The target is a Type I restriction modification DNA specificity domain-containing protein from bacteria.

Target sequence: MWKNCFISDLGDVVGGATPPTSNPNNYDGDISWITPKDLSNYNERYITRGERNITEQGYKNCSAQILPKGSVLFSSRAPIGYVAIAANEMCTNQGFKSIIPNENTDTLFLYYLLIYNRPRIESMGSGTTFKEVSGLV

Starting minibinder: MEEIKILEKRKKKIINPNGKERYLQKAIFDGKPVVPLLKEDGKKEILLGAIPEKDFEEIKDHFTIIED

Structure prediction before any mutation:
């Protein structure tokens, strides 16, 4: 019998943030910033930037964290279950729980693992964290 | 809760892109063929996850597969 691990054992789980929307100087900048809308009808494995993105001011005015290339984005609400791989450094809004793979975890395997498990993750509902989702079995 | 059904007891050794030894098996989960990915920790096998066989076929070239 195998021993399972949690998805959170495969890497660091990182949430996102949204710069204050009342200040347009926070947006339309060069820092890639992904929202779940950017992944609706998105048919590629890798993503480089969102539609709006943010400025350095926007980044400094919220708690967003830069994910390294090879991080796997997973939308955690509205809707749950979009998955993409960061092709470059980027951050996200609060609609994601992204995973920075640890040294033992292959990005491409993690990408497909999250896709395969998303029905189970969706059945747990909004507010569920990856730390509570075991791997298969 | 669905249970994984192992189709072959023989594991295939692979090397991941970071040089780590891993093992693949063949299995069925929820009626679909999947590829469990395992690591050994002493005498224990730890399941890192399983993905559909069709998806592993798309990424297998990122691993080094040790043949017999």
């Amino acid at each position: 019998m195998w021993k399972n691990c949690f998805i959170s054992d495969l890497g660091d789980v990182v949430g996102g943030a949204t710069p204050p929307t009342s200040n347009p100087n926070n947006y339309d900048g060069d820092i890639s910033w992904i929202t779940p809308k950017d992944l609706s009808n998105y048919n590629e494995r890798y993503i480089t930037r969102g539609e709006r993105n943010i400025t350095e001011q926007g980044y400094k005015n919220c708690s967003a964290q830069i994910l390294p290339k090879g991080s796997v984005l997973f939308s955690s609400r509205a809707p749950i279950g979009y998955v993409a791989i960061a092709a470059n450094e980027m951050c996200t809004n609060q609609g994601f729980k992204s995973i920075i793979p640890n040294e033992n975890t292959d990005t491409l395997f993690l990408y497909y693992l999250l896709i395969y498990n998303r029905p189970r993750i969706e059945s747990m509902g909004s507010g569920t964290t990856f730390k509570e989702v075991s791997g298969l079995v | 809760m669905e249970e994984i059904k192992i189709l072959e007891k023989r594991k295939k050794k692979i090397i991941n892109p970071n040089g780590k030894e891993r093992y693949l098996q063949k299995a069925i989960f929820d009626g679909k063929p999947v590829v469990p990915l395992l690591k050994e920790d002493g005498k224990k096998e730890i399941l890192l996850g399983a993905i559909p066989e069709k998806d592993f076929e798309e990424i297998k070239d990122h691993f080094t597969i040790i043949e017999d």

All the structures and effects we discuss are computed, and none has been measured in an experiment.

## Round 1: Glu3Ala and Arg22Ile

Glu3Ala with Arg22Ile probably impairs binding severely, according to the prediction. In the parent, our best design so far, Glu3 has no steady partner, while Arg22 rests against target Asn104 and hydrogen-bonds to it. Isoleucine's side chain cannot form such bonds, a plausible cause, but the variant cannot be placed reliably and two things change at once. We keep the starting design.

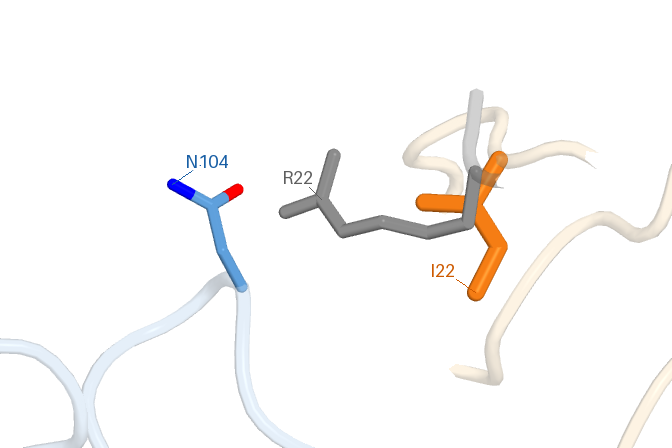
Arg22Ile beside target Asn104, with the old side chain in gray, the new one in orange and the target in blue. Only one of the repeated predictions is pictured each time, with dashes for its possible hydrogen bonds; only those that persist from model to model count as bonds in the text.

## Round 2: Ile4Phe and Ile51Ser

The binder bearing Ile4Phe and Ile51Ser is predicted to engage the target far less tightly than the parent does. The parent's Ile4 touches target Trp2 and Leu136, and its Ile51 sits against target Phe109, Tyr112 and Leu113. Phenylalanine may crowd the first patch, and small, polar serine may leave the second uncovered. No trustworthy complex emerges to tell us which, and the parent stays.

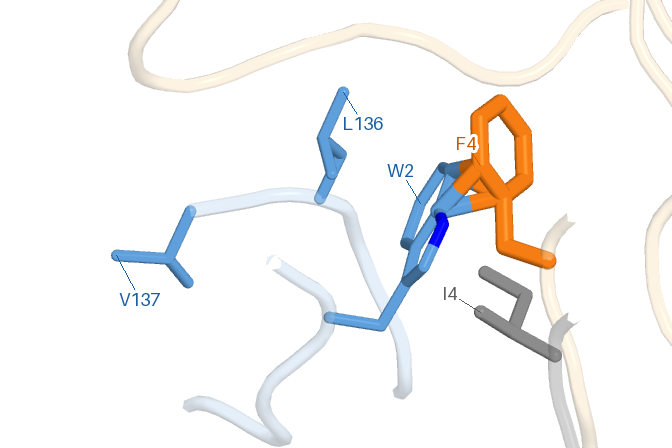
Ile4Phe with target Trp2, Leu136 and Val137.

## Round 3: Phe29Ile and Lys44Glu

Under Phe29Ile and Lys44Glu, the computed affinity moves upward. Binder position 29 touches target Leu136 with either side chain. At binder position 44, a lysine close to target Lys3 gives way to a glutamate that forms a salt bridge with it. Turning repulsion into attraction is the natural explanation, although neither mutation is tested alone. Both carry forward.

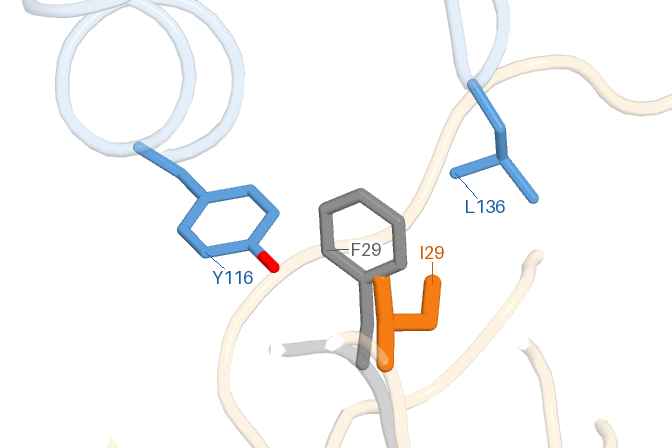
Phe29Ile with target Tyr116 and Leu136.

## Round 4: Leu47Tyr

Relative to the parent, Leu47Tyr is expected to make a poorer binder. This strand residue keeps its backbone hydrogen bond with target Lys3 and its contact with Trp2, but trades target Leu136 for Ser134. Binder Gln25 also loses a hydrogen bond to that tryptophan. The larger, more polar ring may fit less comfortably, and we keep leucine.

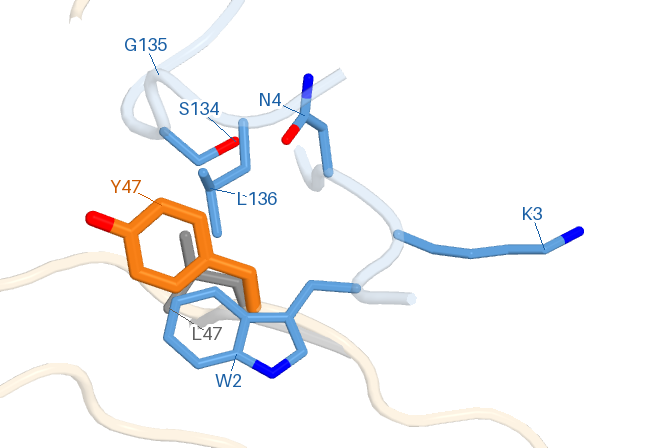
Leu47Tyr among target Trp2, Lys3, Ser134 and Leu136.

## Round 5: Leu48Ala and Phe63Glu

Leu48Ala with Phe63Glu seems to hurt predicted binding badly. The parent's Leu48 lies against target Leu10, and its Phe63 against target Asp106. Alanine would give up hydrophobic contact, and glutamate would bring like charges together. Either could matter, but the variant has no dependable placement to inspect. Neither is kept.

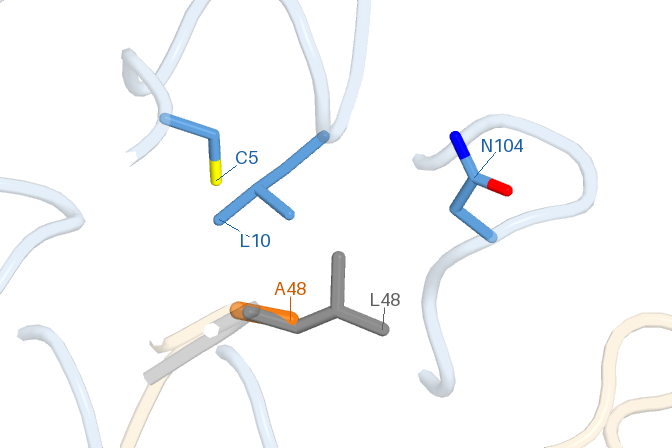
Leu48Ala, laid onto the parent's pose, near target Cys5, Leu10 and Asn104.

## Round 6: Leu38Ile and Asp55Phe

Leu38Ile with Asp55Phe probably improves binding, as modelled. Binder position 38 stays against target Trp2. On the binder's helix, Asp55 touches only target Tyr112, whereas Phe55 also reaches Ile115 and Tyr116. An aromatic ring plausibly suits this hydrophobic surface better than a carboxylate, though Ile38 may contribute too. Both join the parent.

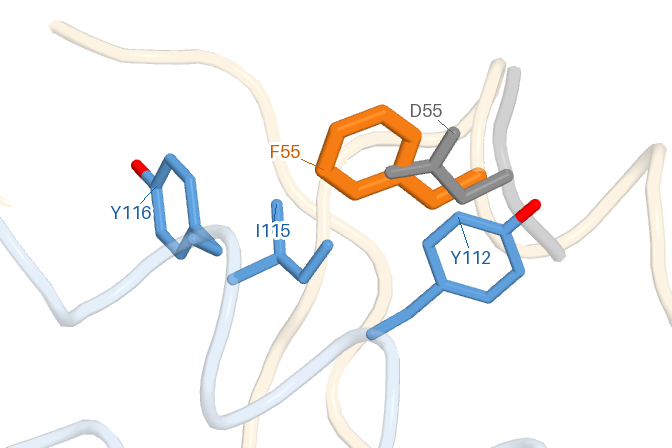
Asp55Phe with target Tyr112, Ile115 and Tyr116.

## Round 7: Lys20Arg and Glu58Ser

With Lys20Arg and Glu58Ser, the binder is predicted to hold the target less tightly than the parent does. Binder Lys20 has a salt bridge to target Glu103, while arginine instead hydrogen-bonds to the backbone of target Asn102. Binder Glu58 pairs with target Arg45 and touches Tyr112, while serine finds no lasting partner. The whole binder also shifts, so the blame is hard to divide. We drop both.

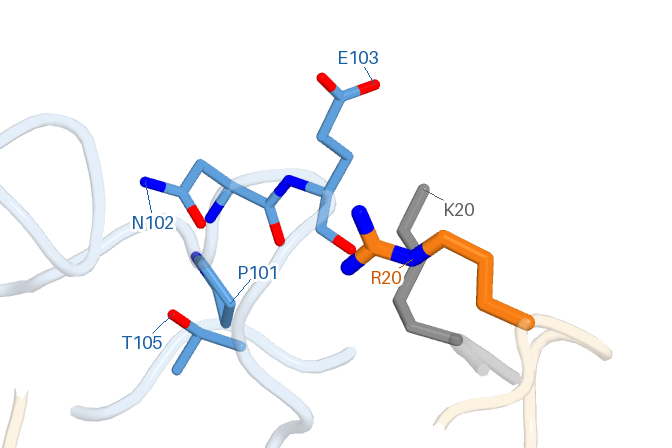
Lys20Arg near target Asn102, Glu103 and Thr105, with the parent laid onto the new pose.

## Round 8: Ile38Val and Glu58Trp

Under Ile38Val and Glu58Trp, the predicted affinity hardly moves. Binder Val38 still touches target Trp2. Binder Trp58 gives up the salt bridge to target Arg45 but stays against Tyr112. So that bridge may be dispensable, or the large ring may make up for it. The parent is unchanged.

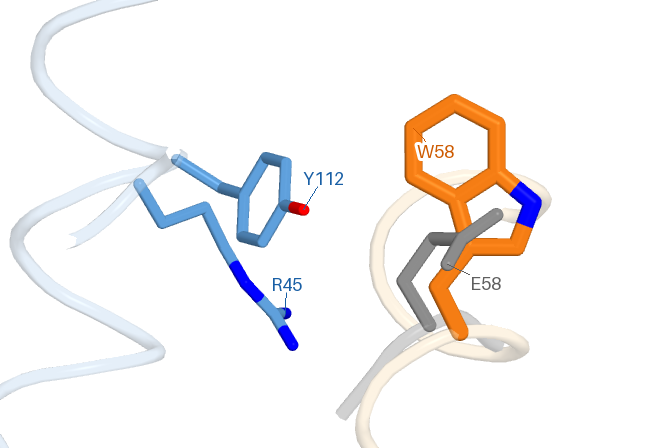
Glu58Trp with target Arg45 and Tyr112.

## Round 9: Asn18His

Compared with the parent, Asn18His makes a better binder in the prediction. In this binder loop, asparagine hydrogen-bonds to the backbone of target Glu103. Histidine bonds to the backbones of target Asn102 and Thr105 and leans on Glu103, whose backbone now bonds to binder Asn16. The mutation stands alone, so it earns the credit, probably because its ring offers both hydrogen bonding and packing. His18 carries forward.

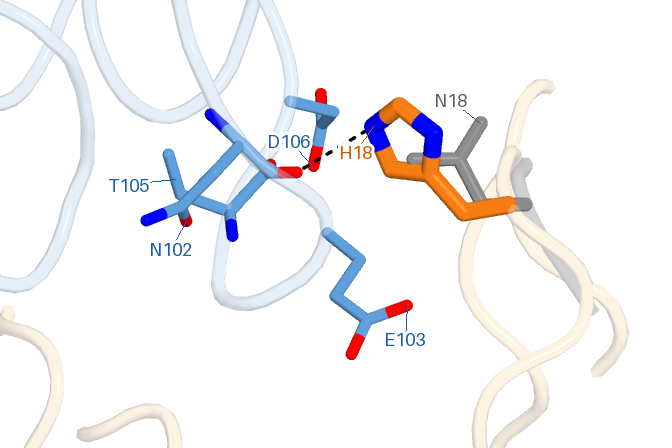
Asn18His with target Asn102, Glu103, Thr105 and Asp106.

## Round 10: Ile38Val and Phe55Met

Ile38Val with Phe55Met appears to hurt computed binding. Binder Val38 again keeps contact with target Trp2, but Met55 reaches only target Tyr112, letting go of Ile115 and Tyr116. Since valine is tolerated in the round 8 pairing, suspicion falls on the missing ring, though this is not isolated. We keep Ile38 and Phe55.

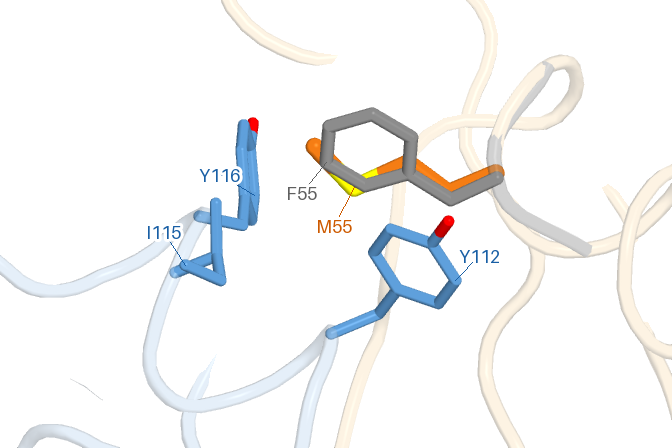
Phe55Met with target Tyr112, Ile115 and Tyr116.

## Round 11: His18Asn and Lys26Phe

His18Asn with Lys26Phe is predicted to impair binding greatly. Binder position 26 has no steady partner before or after. The restored Asn18 has none either, and its neighbors Asn16 and Pro17 lose their hold on target Glu103 and Asp106. This supports a role for histidine, but the drop exceeds the gain in round 9, so Phe26 may share the blame. The parent stays.

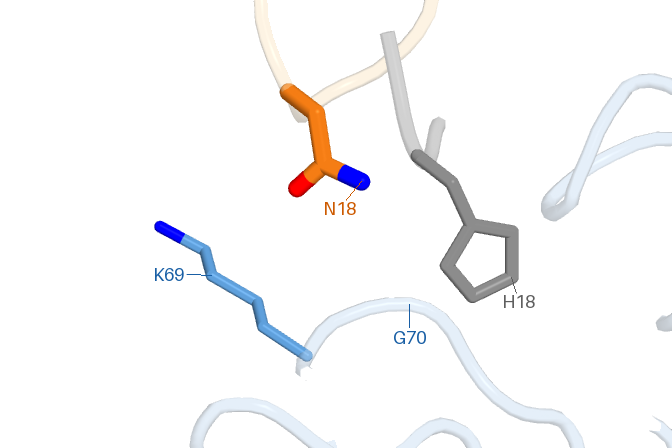
His18Asn near target Lys69 and Gly70, with the parent laid onto the new pose.

## Round 12: Ile59Phe

The binder bearing Ile59Phe is expected to engage the target far less tightly than the parent does. At this helix position, both side chains touch target Leu108, Phe109 and Tyr112, although binder Phe56 now loses contact with Phe109. The ring may crowd its neighbors, but the contacts alone do not explain so large a loss. We keep isoleucine.

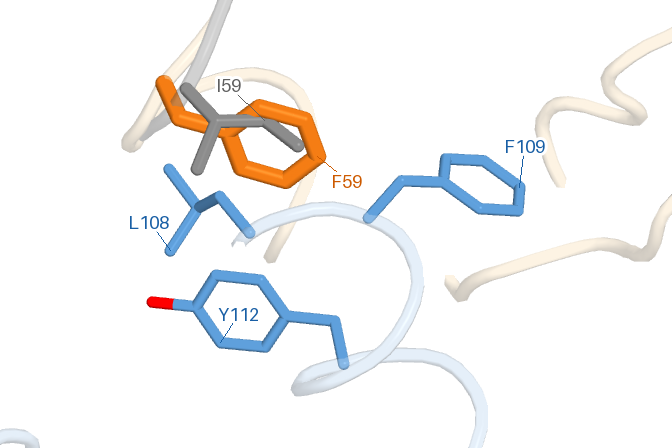
Ile59Phe with target Leu108, Phe109 and Tyr112.

## Round 13: Ala50Asp and Phe55Tyr

Under Ala50Asp and Phe55Tyr, the modelled affinity falls steeply. The parent's Ala50 just grazes target Phe109, Leu113, Tyr116 and Asn117, so aspartate might push a charge into largely hydrophobic surroundings. Tyrosine adds a hydroxyl to the ring facing target Tyr112, Ile115 and Tyr116. Without a reliable structure for the variant, both explanations remain guesses. Neither mutation is kept.

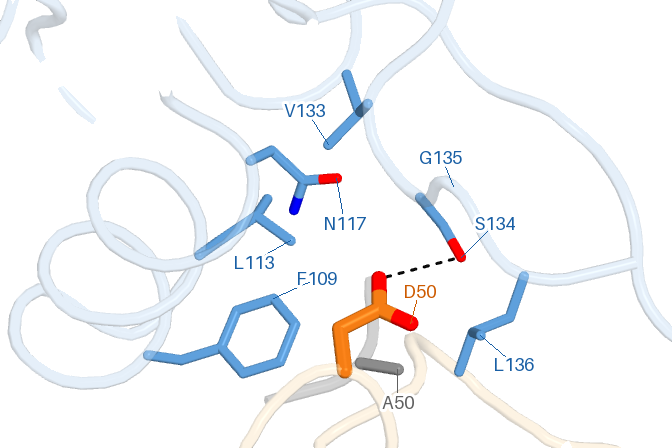
Ala50Asp among target Phe109, Leu113, Asn117 and Leu136.

## Round 14: Ile46Glu and Leu47Thr

Relative to the parent, Ile46Glu with Leu47Thr is predicted to make a much poorer binder. Binder Ile46 only brushes target Lys3 and Cys5, and glutamate brushes just the cysteine. Binder Thr47 still touches target Trp2, but loses leucine's contact with Ser134 and the backbone hydrogen bond with Lys3. Together the mutations seem to loosen this strand from the target, and we discard them.

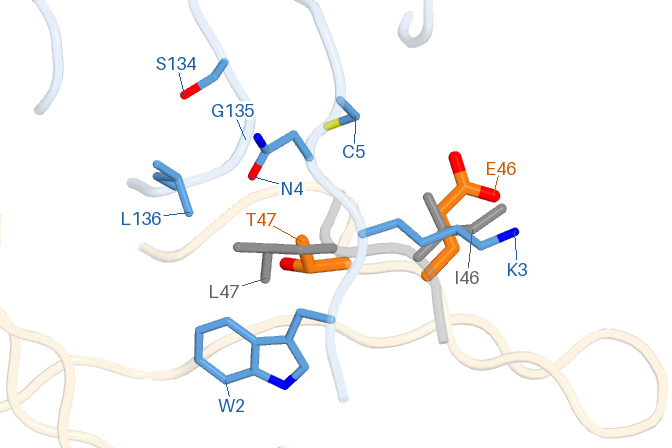
Leu47Thr and Ile46Glu near target Trp2, Lys3, Cys5 and Ser134.

## Round 15: Ile29Leu and Leu47His

Ile29Leu with Leu47His seems to hurt predicted binding. Binder position 29 goes from skimming target Gly135 and Val137 to resting on Tyr116. Binder His47 retains the contact with target Trp2 and the backbone bond to Lys3, but loses Ser134. A preference for leucine would fit all three replacements at position 47, though only tyrosine is tested alone. The parent stands.

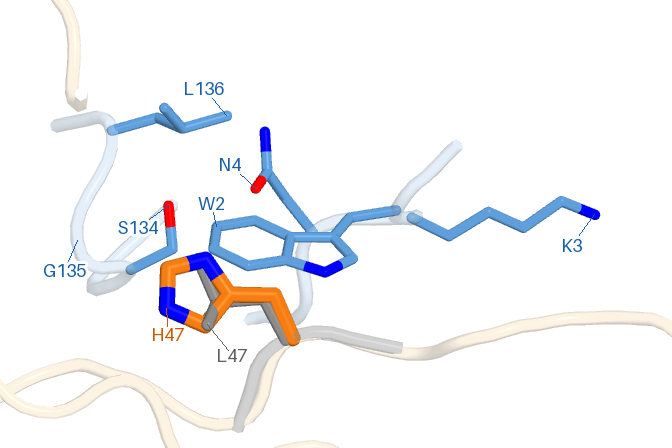
Leu47His among target Trp2, Lys3, Ser134 and Leu136.

## Round 16: Ile38Ala

Ile38Ala probably impairs binding severely, by the calculation. Binder Ile38 lies against target Trp2, which alanine scarcely reaches, and binder Gln25 loses that contact too. Leucine, isoleucine and valine all reach the tryptophan from this position, suggesting that it needs more hydrophobic bulk than a methyl group offers. Ile38 stays.

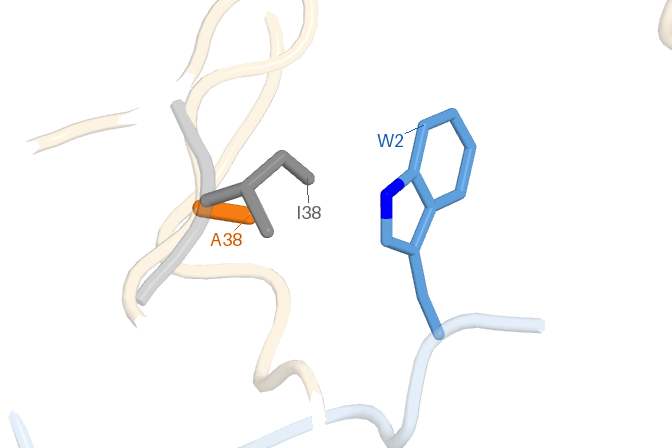
Ile38Ala beside target Trp2.

## Round 17: Lys9Glu

The binder bearing Lys9Glu is predicted to engage the target about as tightly as the parent does. Neither side chain makes steady contact from this binder loop, which likely explains why reversing the charge matters so little. Contacts around target Leu136 and Val137 rearrange without a net benefit, and we keep the parent.

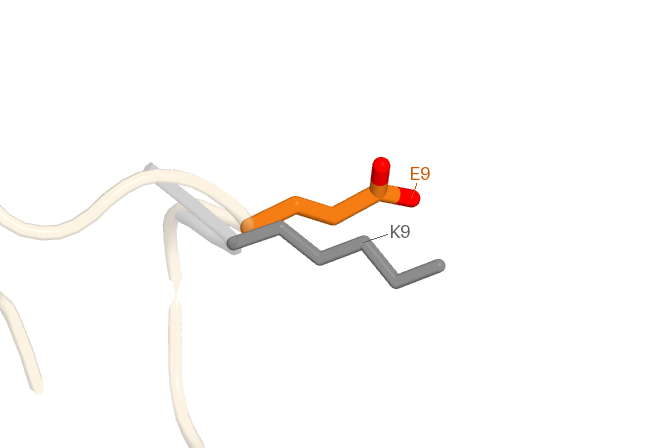
Lys9Glu, with no target residue close enough to be drawn.

## The design and its target

The best design is the one from round 9. It carries Asn18His, Phe29Ile, Leu38Ile, Lys44Glu and Asp55Phe, has a confidently modelled interface, and is predicted to bind far better than the starting design.

Final sequence: MEEIKILEKRKKKIINPHGKERYLQKAIIDGKPVVPLIKEDGKEEILLGAIPEKFFEEIKDHFTIIED

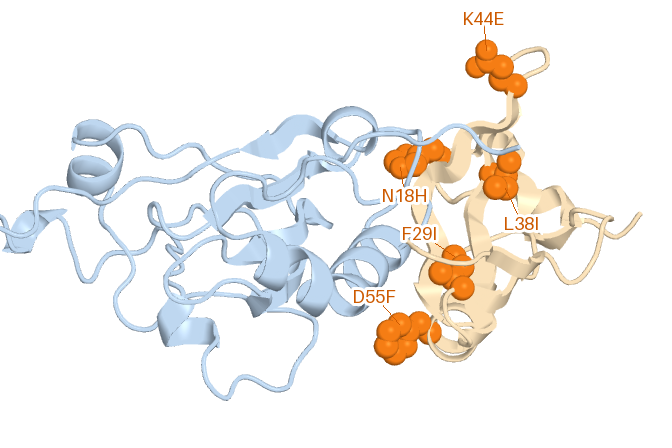
The whole final complex, with the target in pale blue, the binder in pale orange and the side chains that differ from the start as orange spheres.

So what does this target want? The predictions favor hydrophobic cover in two places. Around target Trp2, that means binder Ile4, Ile6, Pro36, Ile38 and Leu47, with the clearest evidence for sizeable aliphatic side chains at 38 and 47. Along the target helix from Leu108 to Tyr116, it means binder Ile51 and Ile59 and, judging from paired mutations, phenylalanine at 55.

They also favor well-matched polar contacts: binder His18 and Arg22 bonding to the target loop from Asn102 to Thr105, the backbones of binder residues 45 and 47 bonding to target Lys3, and an acidic side chain at 44 facing that lysine.

The predictions argue against shrinking binder position 38 to alanine or putting a bulky ring at 47 or 59. Less certainly, because these mutations come in pairs, they discourage a positive charge at 44, alanine at 48, serine at 51, and a negative charge at 50 or 63.